User: A binder for this site on the calponin-homology domain of Arabidopsis thaliana fimbrin-2 faces a mixed surface, where leucines lie among charged and polar side chains. How can it cover the greasy parts while replacing the hydrogen bonds that polar groups make with water?

The target is: LPPEKILLRWMNFQLRKTEYKKTVTNFSSDVKDAEAYTNLLNVLAPEHKNPSHLAVKSSFERAKLVLEHADKMGCRRYLTAKDIVEGSPNLNLAFVAHIFQHRN

The starting nanobody (VHH) is: QVQLVESGGGLVQPGGSLRLSCAASGFTFSNYWMYWVRQPPGKGLEWVSGISPLGSVTIYADSVEGRFTIIRDNDKKMVYLQMTSLKTEDTAVYYCAKGFWSSTLTRSDYEGQGTQVTVSS

Structure prediction before any mutation:
């Protein structure tokens, strides 16, 4: 499998452990709302978990919390909340690859 | 042991401003959400505002949004609540707390004595 497909399979395997009901099929439109990342990091680093019922008002603020979570687990790179909500595919792919390598 | 010490309350006229402070010790401050709750006279506690561990996200109750600002300084282990456009209904004892608000607060969630804010002509 191509590296992107391997990462998508891995990410969806982790997400099946959660209440997140969607399948992630790309690292652009499917990650823009930051909900998949929220669930992914809650599974991978529950010690830094944000409350699942947090009334966050926007995808941009949810993306900021995702990046805080990643920072706490040592996975923060140069990705910004804007990169997530704009669906920048190469930057989001690199982010997921970094999380995968850190955990495996 | 966890200690949270609130200060900065006082008597202020409607439309006025105050800045509350909360000094934290006894825990790894940067690991926790911090929040403010308040207890108006004769009422139960109500949640006011919260701030994420690194300060990148702030949240507010609808009744204070646009008027109050929560700030944290992780180097000094301080939380602040900047209050503006104060109304008489903001009169309460204000407490800071570590962790995230829950309807089942315990004493360890807000350890201090609070700081009184009175908004009155």
């Amino acid at each position: 499998l191509p590296p992107e497909k391997i990462l998508l399979r891995w990410m969806n395997f982790q997400l099946r452990k959660t209440e997140y009901k969607k399948t992630v099929t790309n690292f652009s439109s499917d990650v823009k709302d930051a909900e998949a990342y929220t669930n992914l990091l809650n599974v991978l680093a529950p010690e830094h978990k944000n409350p699942s019922h947090l009334a966050v008002k926007s995808s941009f603020e949810r993306a900021k919390l995702v990046l805080e979570h990643a920072d706490k687990m040592g996975c923060r790179r140069y990705l910004t909340a804007k990169d997530i909500v704009e669906g920048s595919p190469n930057l989001n792919l690199a982010f997921v690859a970094h999380i995968f390598q850190h955990r495996n | 042991q966890v200690q949270l010490v609130e200060s900065g309350g006082g008597l202020v006229q409607p439309g006025g401003s105050l800045r509350l402070s909360c000094a934290a010790s006894g825990f790894t401050f940067s690991n926790y959400w911090m929040y403010w709750v308040r207890q108006p006279p004769g009422k139960g506690l109500e949640w006011v505002s919260g701030i994420s561990p690194l300060g990148s996200v702030t949240i507010y109750a609808d009744s204070v949004e646009g008027r109050f600002t929560i700030i944290r300084d992780n180097d000094k282990k301080m939380v602040y609540l900047q209050m503006t456009s104060l109304k008489t209904e903001d009169t309460a004892v204000y407490y800071c707390a570590k962790g995230f608000w829950s309807s089942t607060l315990t004493r360890s969630d807000y350890e201090g004595q609070g700081t009184q804010v009175t908004v009155s002509s």

Advisor: We can compare each candidate with the best design so far. All structures and binding outcomes here are computed, not measured. Numbering runs sequentially along each chain, not by an antibody scheme, and mutations are always in the binder.

User: Trp101 has no steady target contact. True or false: p.Trp101Glu would boost predicted affinity.

Advisor: False; predicted affinity stays about level. The glutamate finds no steady partner either, which probably explains it. The starting design stays.

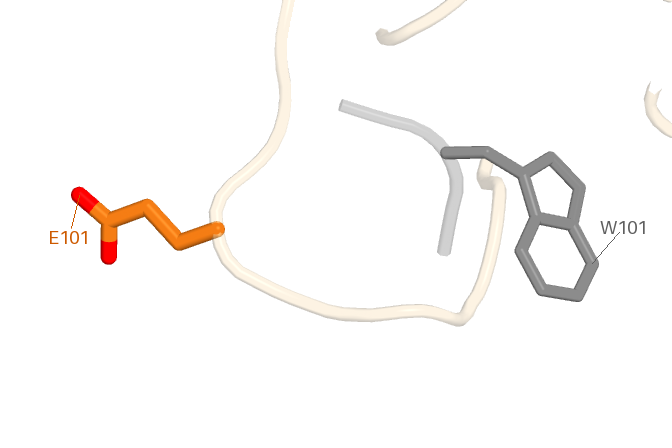
Close-up of p.Trp101Glu, with the old side chain gray and the new orange; target residues, blue in other close-ups, are too distant to appear. These views use one predicted model apiece and draw its polar contacts as dashes; the text follows the consensus of the predictions, so the two can differ.

User: Trp33 hydrogen-bonds to target Asn50 and rests against target Leu54 and Leu65. Phe100 lies on target Pro51, and Ser103 has no steady partner. What would you expect from p.Trp33Phe/p.Phe100Pro/p.Ser103Gly?

Advisor: Probably no change in predicted binding, so it is not kept. Phe33 meets target Asn50, Pro51 and Leu65, Pro100 grazes target Lys49, and binder Asp62 gains a salt bridge to target Lys57. Gains may offset losses.

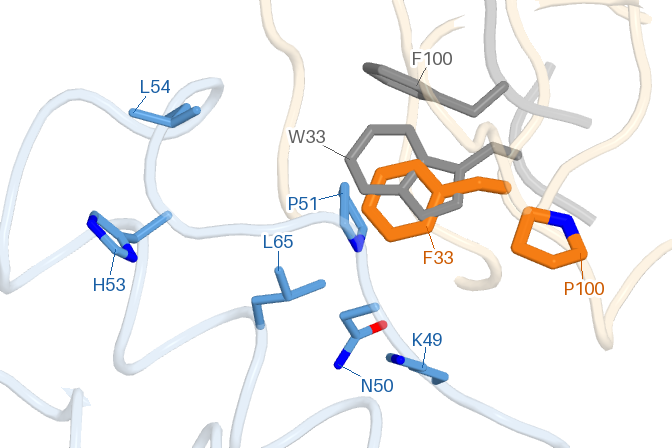
Mutations p.Trp33Phe/p.Phe100Pro beside target Lys49, Asn50, Pro51 and Leu65.

User: Pro53 only brushes target Glu68, Phe100 lies on target Pro51, and Trp101 lacks a partner. Say we engineer in p.Pro53Ser/p.Phe100Arg/p.Trp101Glu. Gain, loss, or no real change?

Advisor: A large predicted gain, and all three carry forward. Ser53 makes a backbone hydrogen bond to target Glu68, and both bonds to and leans on target Lys72. Arg100 skims target Pro51 and His53, while Glu101 meets target Lys49 and makes a backbone bond to target His53. Binder Val57 also reaches target Glu61. Replacing proline frees a backbone NH, a plausible contributor, but no mutation can take sole credit.

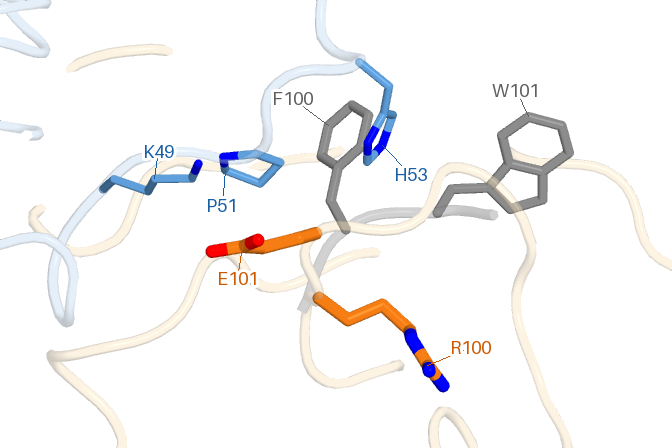
Mutations p.Phe100Arg/p.Trp101Glu beside target Lys49, Pro51 and His53.

User: Tyr35 grazes target Pro51, His53 and Leu54, binder Ser52 hydrogen-bonds to target Glu68, and Glu101 has those new contacts. Would p.Tyr35Arg/p.Ser52Gly/p.Glu101Tyr be an upgrade?

Advisor: No, a large predicted downgrade. No reliable bound arrangement emerges, so contacts cannot explain it, though losing the serine hydroxyl is one suspect.

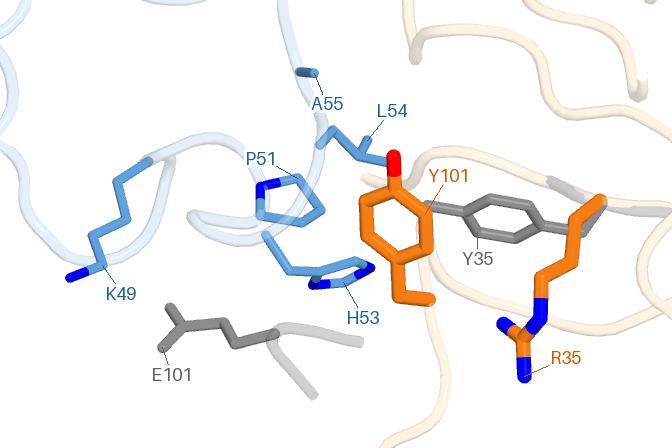
Mutations p.Tyr35Arg/p.Glu101Tyr overlaid on the earlier pose, near target Lys49, His53 and Leu54.

User: Ser53 holds target Glu68 and Lys72, Glu101 contacts target Lys49 and His53, and Ser103 rests on that histidine. Does p.Ser53Pro/p.Glu101Tyr/p.Ser103Arg bind less or more avidly than the best design so far?

Advisor: Less avidly, by prediction. Pro53 hardly reaches target Glu68, Tyr101 only skims target Pro51 and His53, and Arg103 has no steady partner. The lost hydrogen bonds may be responsible.

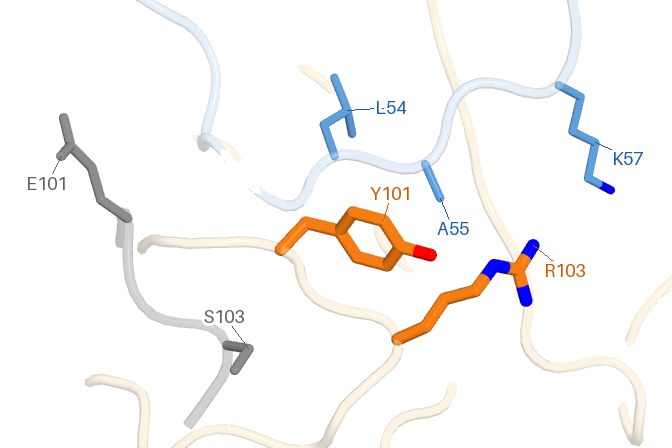
Mutations p.Glu101Tyr/p.Ser103Arg with target Leu54, Ala55 and Lys57.

User: Trp33 contacts target Asn50, Pro51, Leu54 and Leu65, Ser53 holds target Glu68 and Lys72, and binder Leu54 meets target Glu68 and Asp71. True or false: p.Trp33Ser/p.Ser53Asn/p.Leu54His would raise affinity.

Advisor: False; predicted affinity drops sharply. The candidate cannot be placed with confidence, and the blame cannot be divided among three simultaneous changes.

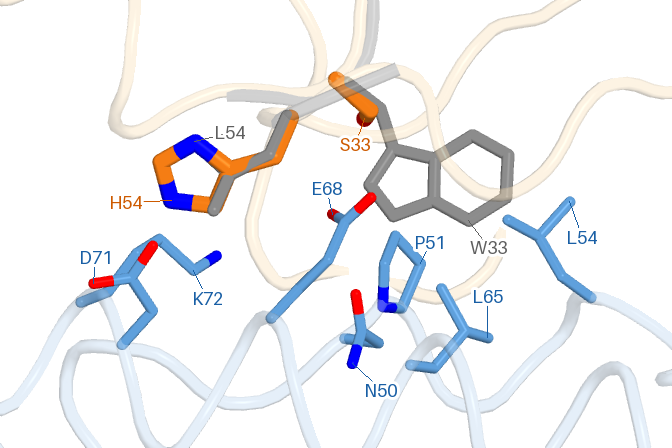
Mutations p.Trp33Ser/p.Leu54His overlaid on the earlier pose, near target Asn50, Leu65, Glu68 and Asp71.

User: Glu101 lies against target Lys49, with a backbone bond to target His53. What should p.Glu101Ile do to binding, if anything?

Advisor: Probably nothing, the predictions say, so Glu101 stays. Isoleucine keeps the lysine contact without the backbone bond, suggesting that the negative charge is dispensable.

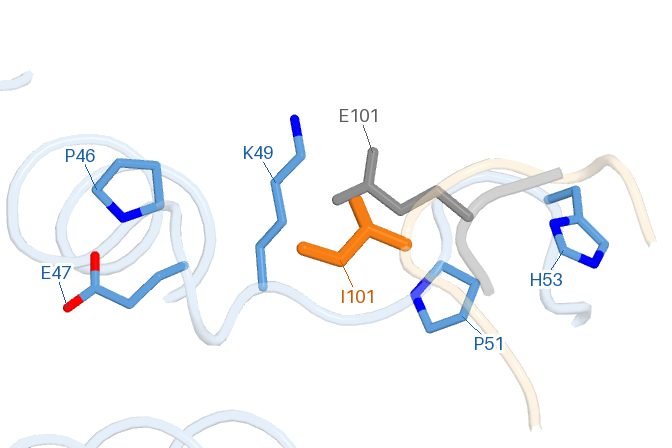
Mutation p.Glu101Ile beside target Lys49, Pro51 and His53.

User: Trp33 bonds to target Asn50 and covers target Pro51, Leu54 and Leu65. Say we introduce p.Trp33His. Gain, loss, or neither?

Advisor: A predicted loss. Histidine keeps the hydrogen bond but no longer reaches target Leu65. Binder Ser53 and Ser102 gain hydrogen bonds, although Ser53 stops leaning on target Lys72. The smaller, more polar ring probably covers the hydrophobic patch less well.

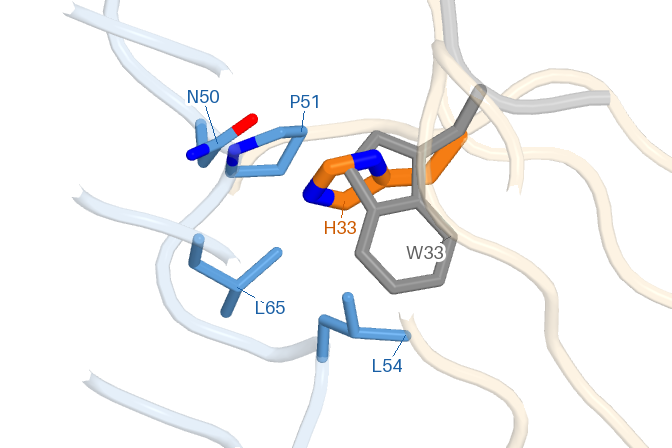
Mutation p.Trp33His among target Asn50, Pro51, Leu54 and Leu65.

User: Tyr35 makes only glancing contact with target Pro51, His53 and Leu54. Suppose someone swaps in p.Tyr35Ile. Is that an upgrade?

Advisor: Yes, a predicted upgrade, and it carries forward. Ile35 just brushes target Leu54, while binder Arg100 gains a backbone hydrogen bond to target His53. The benefit may be indirect, with a smaller side chain letting the neighboring loop settle.

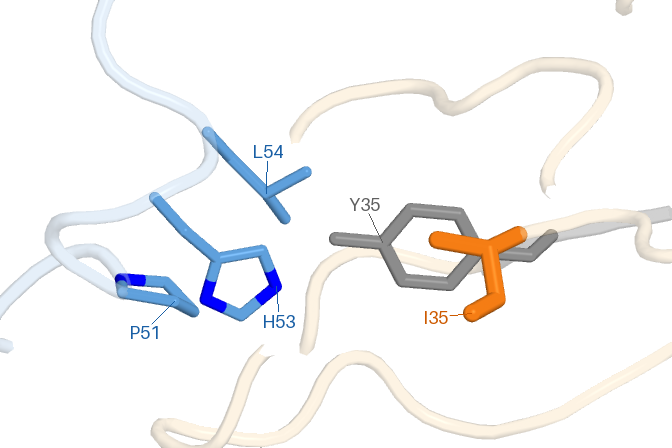
Mutation p.Tyr35Ile near target Pro51, His53 and Leu54.

User: Binder Leu54 lies against target Glu68 and Asp71, with a backbone bond to that glutamate. Does p.Leu54Ile bind less or more avidly?

Advisor: Less avidly in the model. Isoleucine keeps those contacts, but binder Gly55 loses its backbone bond to target Glu68. Branching close to the backbone may distort the turn.

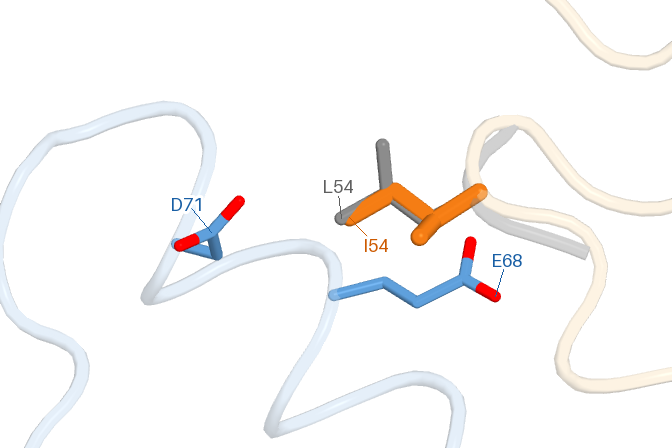
Mutation p.Leu54Ile against target Glu68 and Asp71.

User: Glu101 now hydrogen-bonds to the side chain and backbone of target Ser52, and has a backbone bond to target His53. True or false: p.Glu101Trp would boost affinity.

Advisor: False; predicted affinity goes down. Tryptophan keeps the histidine bond and covers target Pro51, His53 and Leu54, but that apparently does not repay the lost bonds to target Ser52.

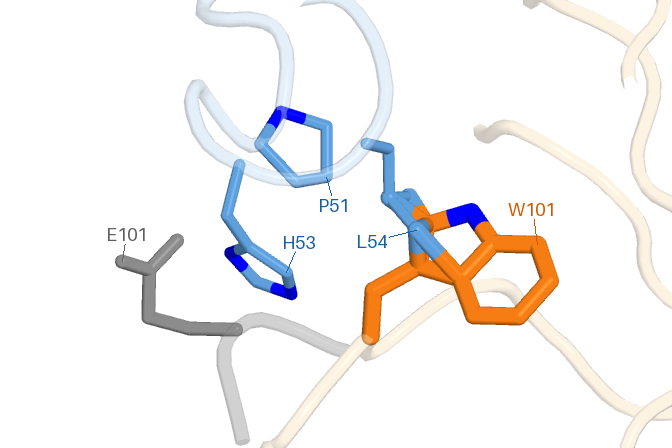
Mutation p.Glu101Trp beside target Pro51, His53 and Leu54.

User: Binder Ser52 hydrogen-bonds to target Glu68. What would you expect p.Ser52Thr to do?

Advisor: Probably weaken binding greatly, according to the prediction, which yields no trustworthy pose. Threonine retains a hydroxyl, so the inference is that its extra methyl group does not fit.

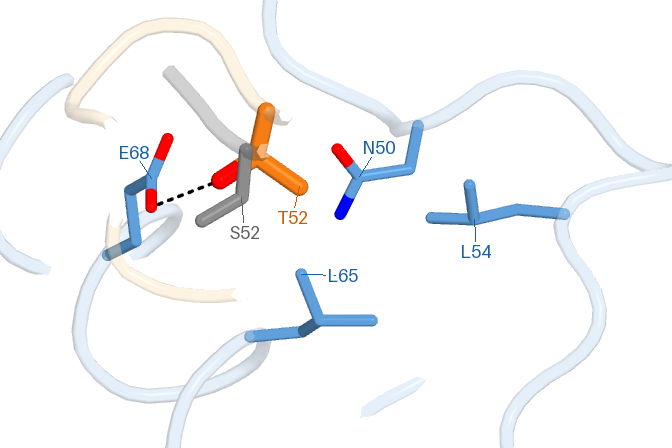
Mutation p.Ser52Thr with target Asn50, Leu54, Leu65 and Glu68.

User: Binder Ser30 grazes target Lys72, binder Ser52 bonds to target Glu68, and Gly99 skims target Pro51. Say we build p.Ser30Glu/p.Ser52His/p.Gly99Tyr. Gain, loss, or no real change?

Advisor: A large predicted loss, with no dependable contacts to inspect. Three small residues grow at once, so crowding is plausible.

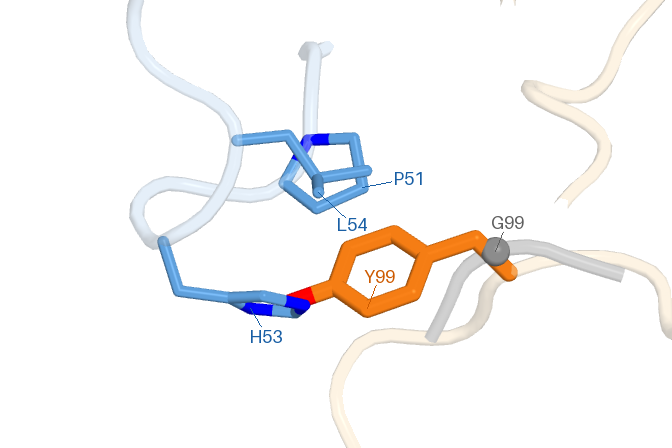
Mutation p.Gly99Tyr overlaid on the earlier pose, near target Pro51, His53 and Leu54.

User: Trp33 covers the hydrophobic patch, Ser53 holds target Glu68 and Lys72, and Ser102 brushes target His53. Would p.Trp33Leu/p.Ser53Arg/p.Ser102His be an upgrade?

Advisor: No, a steep predicted downgrade, and its placement is uncertain. Losing either the aromatic ring or the small serine at binder position 53 could contribute.

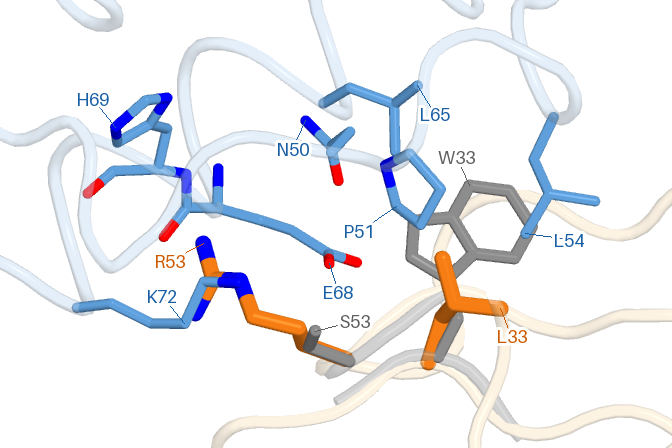
Mutations p.Trp33Leu/p.Ser53Arg overlaid on the earlier pose, near target Asn50, Leu65, Glu68 and Lys72.

User: Asn31 lightly touches target His48 and Lys72. Binder Leu54 and Gly55 make backbone bonds to target Glu68, with the leucine also resting on it and target Asp71. Does p.Asn31Ile/p.Leu54Gly/p.Gly55Gln bind less or more avidly?

Advisor: Less avidly, as modelled. Ile31 settles on target Lys72 and Gly54 keeps its backbone bond, but binder positions 53 and 55 lose theirs to target Glu68. Binder Ser53 and Ser56 also lose packing. The turn's grip seems to loosen.

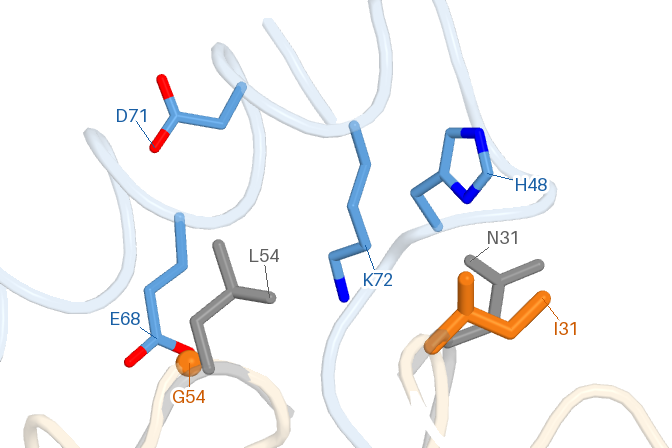
Mutations p.Asn31Ile/p.Leu54Gly beside target His48, Glu68, Asp71 and Lys72.

User: Trp33 still bonds to target Asn50 and spans the hydrophobic patch. True or false: p.Trp33Val would improve affinity.

Advisor: False; computed affinity falls steeply, and no convincing pose emerges. Valine is hydrophobic, but cannot make that bond and is probably too short to span the patch.

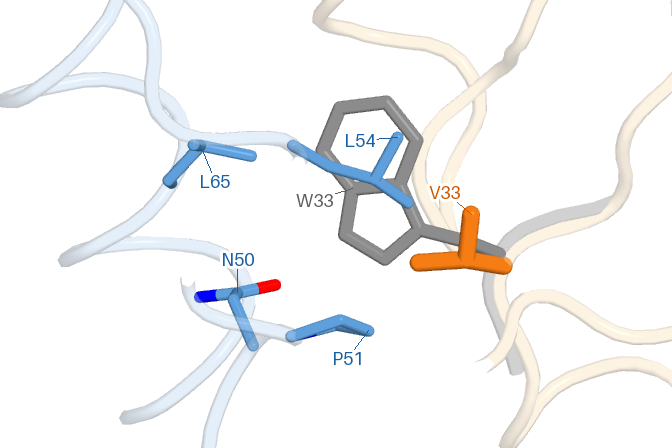
Mutation p.Trp33Val overlaid on the earlier pose, among target Asn50, Pro51, Leu54 and Leu65.

User: Ser102 hardly touches target His53. What would you expect from p.Ser102Gly?

Advisor: Probably nothing; predicted binding is similar, and Ser102 stays. Glycine keeps the faint contact, although binder Glu101 loses its backbone bond to target His53. The serine side chain seems to add little.

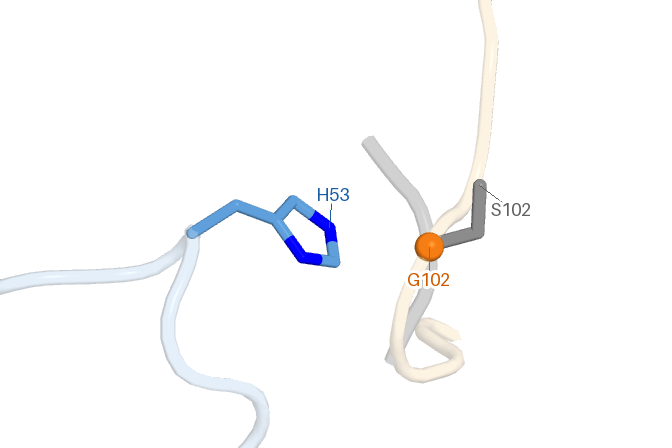
Mutation p.Ser102Gly next to target His53.

User: Val57 nestles against target Glu61, Lys64 and Leu65. Say we introduce p.Val57Tyr. Gain, loss, or neither?

Advisor: A large predicted loss. Without a reliable pose the reason is uncertain, but tyrosine may be too bulky for this spot against the helix.

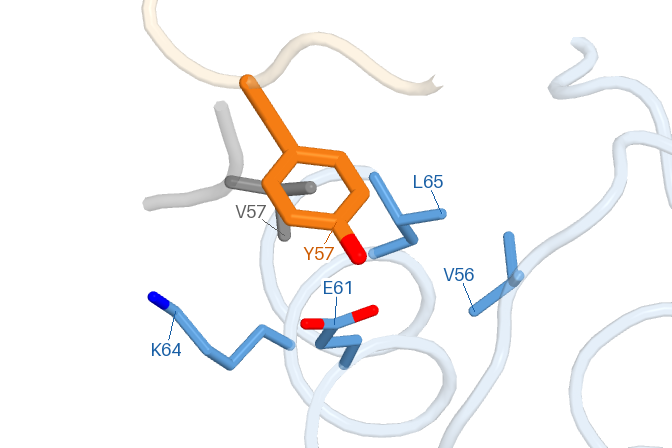
Mutation p.Val57Tyr with target Val56, Glu61, Lys64 and Leu65.

User: Suppose p.Trp33Ser alone replaces the ring that contacts target Asn50, Pro51, Leu54 and Leu65. An upgrade?

Advisor: No, a large predicted downgrade. Serine still touches target Pro51 and Leu54 but loses the other two. Contacts also shift elsewhere: binder Ile35 gains one with target His53, while binder Glu101 and Ser103 lose theirs. The large ring probably helps seat the whole interface.

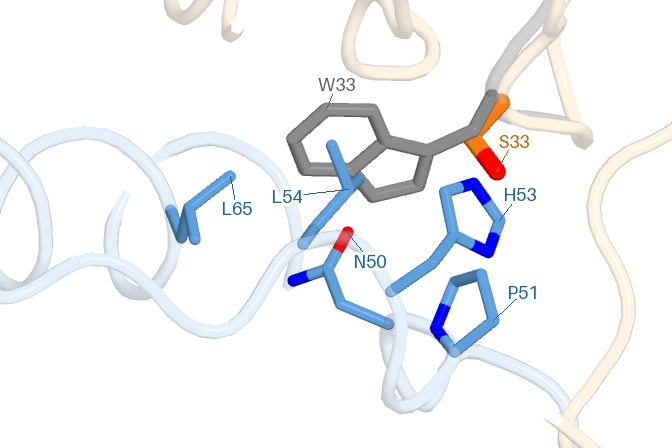
Mutation p.Trp33Ser among target Asn50, Pro51, His53, Leu54 and Leu65.

User: Which design comes out best overall?

Advisor: The one carrying p.Tyr35Ile/p.Pro53Ser/p.Phe100Arg/p.Trp101Glu. It is predicted to bind far better than the start, with moderate confidence in its modelled interface.

Its sequence is: QVQLVESGGGLVQPGGSLRLSCAASGFTFSNYWMIWVRQPPGKGLEWVSGISSLGSVTIYADSVEGRFTIIRDNDKKMVYLQMTSLKTEDTAVYYCAKGRESSTLTRSDYEGQGTQVTVSS

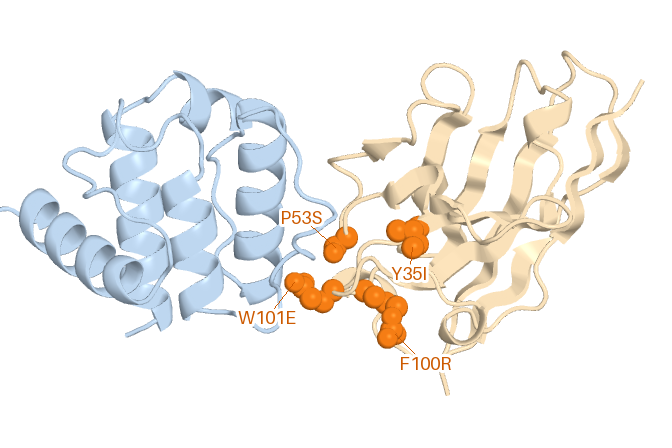
The final complex, with the target pale blue, the binder pale orange and side chains that differ from the start as orange spheres.

User: What does this target want from a binder?

Advisor: The predictions favor a compact turn at binder positions 52 to 56 that surrounds target Glu68 with backbone and hydroxyl hydrogen bonds, plausibly replacing the water it loses. That turn has serines at 52, 53 and 56, leucine at 54 and glycine at 55, with Ser53 also holding target Lys72.

They also favor a large aromatic residue at binder position 33. Tryptophan bonds to target Asn50 while covering target Pro51, Leu54 and Leu65; phenylalanine is tolerated in the one combination that includes it. Modest aliphatic side chains suit binder positions 35 and 57, isoleucine and valine respectively. The binder loop facing target His53 is more forgiving, accepting glutamate or isoleucine at 101 and serine or glycine at 102.

In the binder, the predictions argue against small residues or histidine at 33, tyrosine at 57, a return to tryptophan at 101, and probably proline at 53. They also disfavor seemingly conservative swaps that add branching near the backbone at 52 or 54.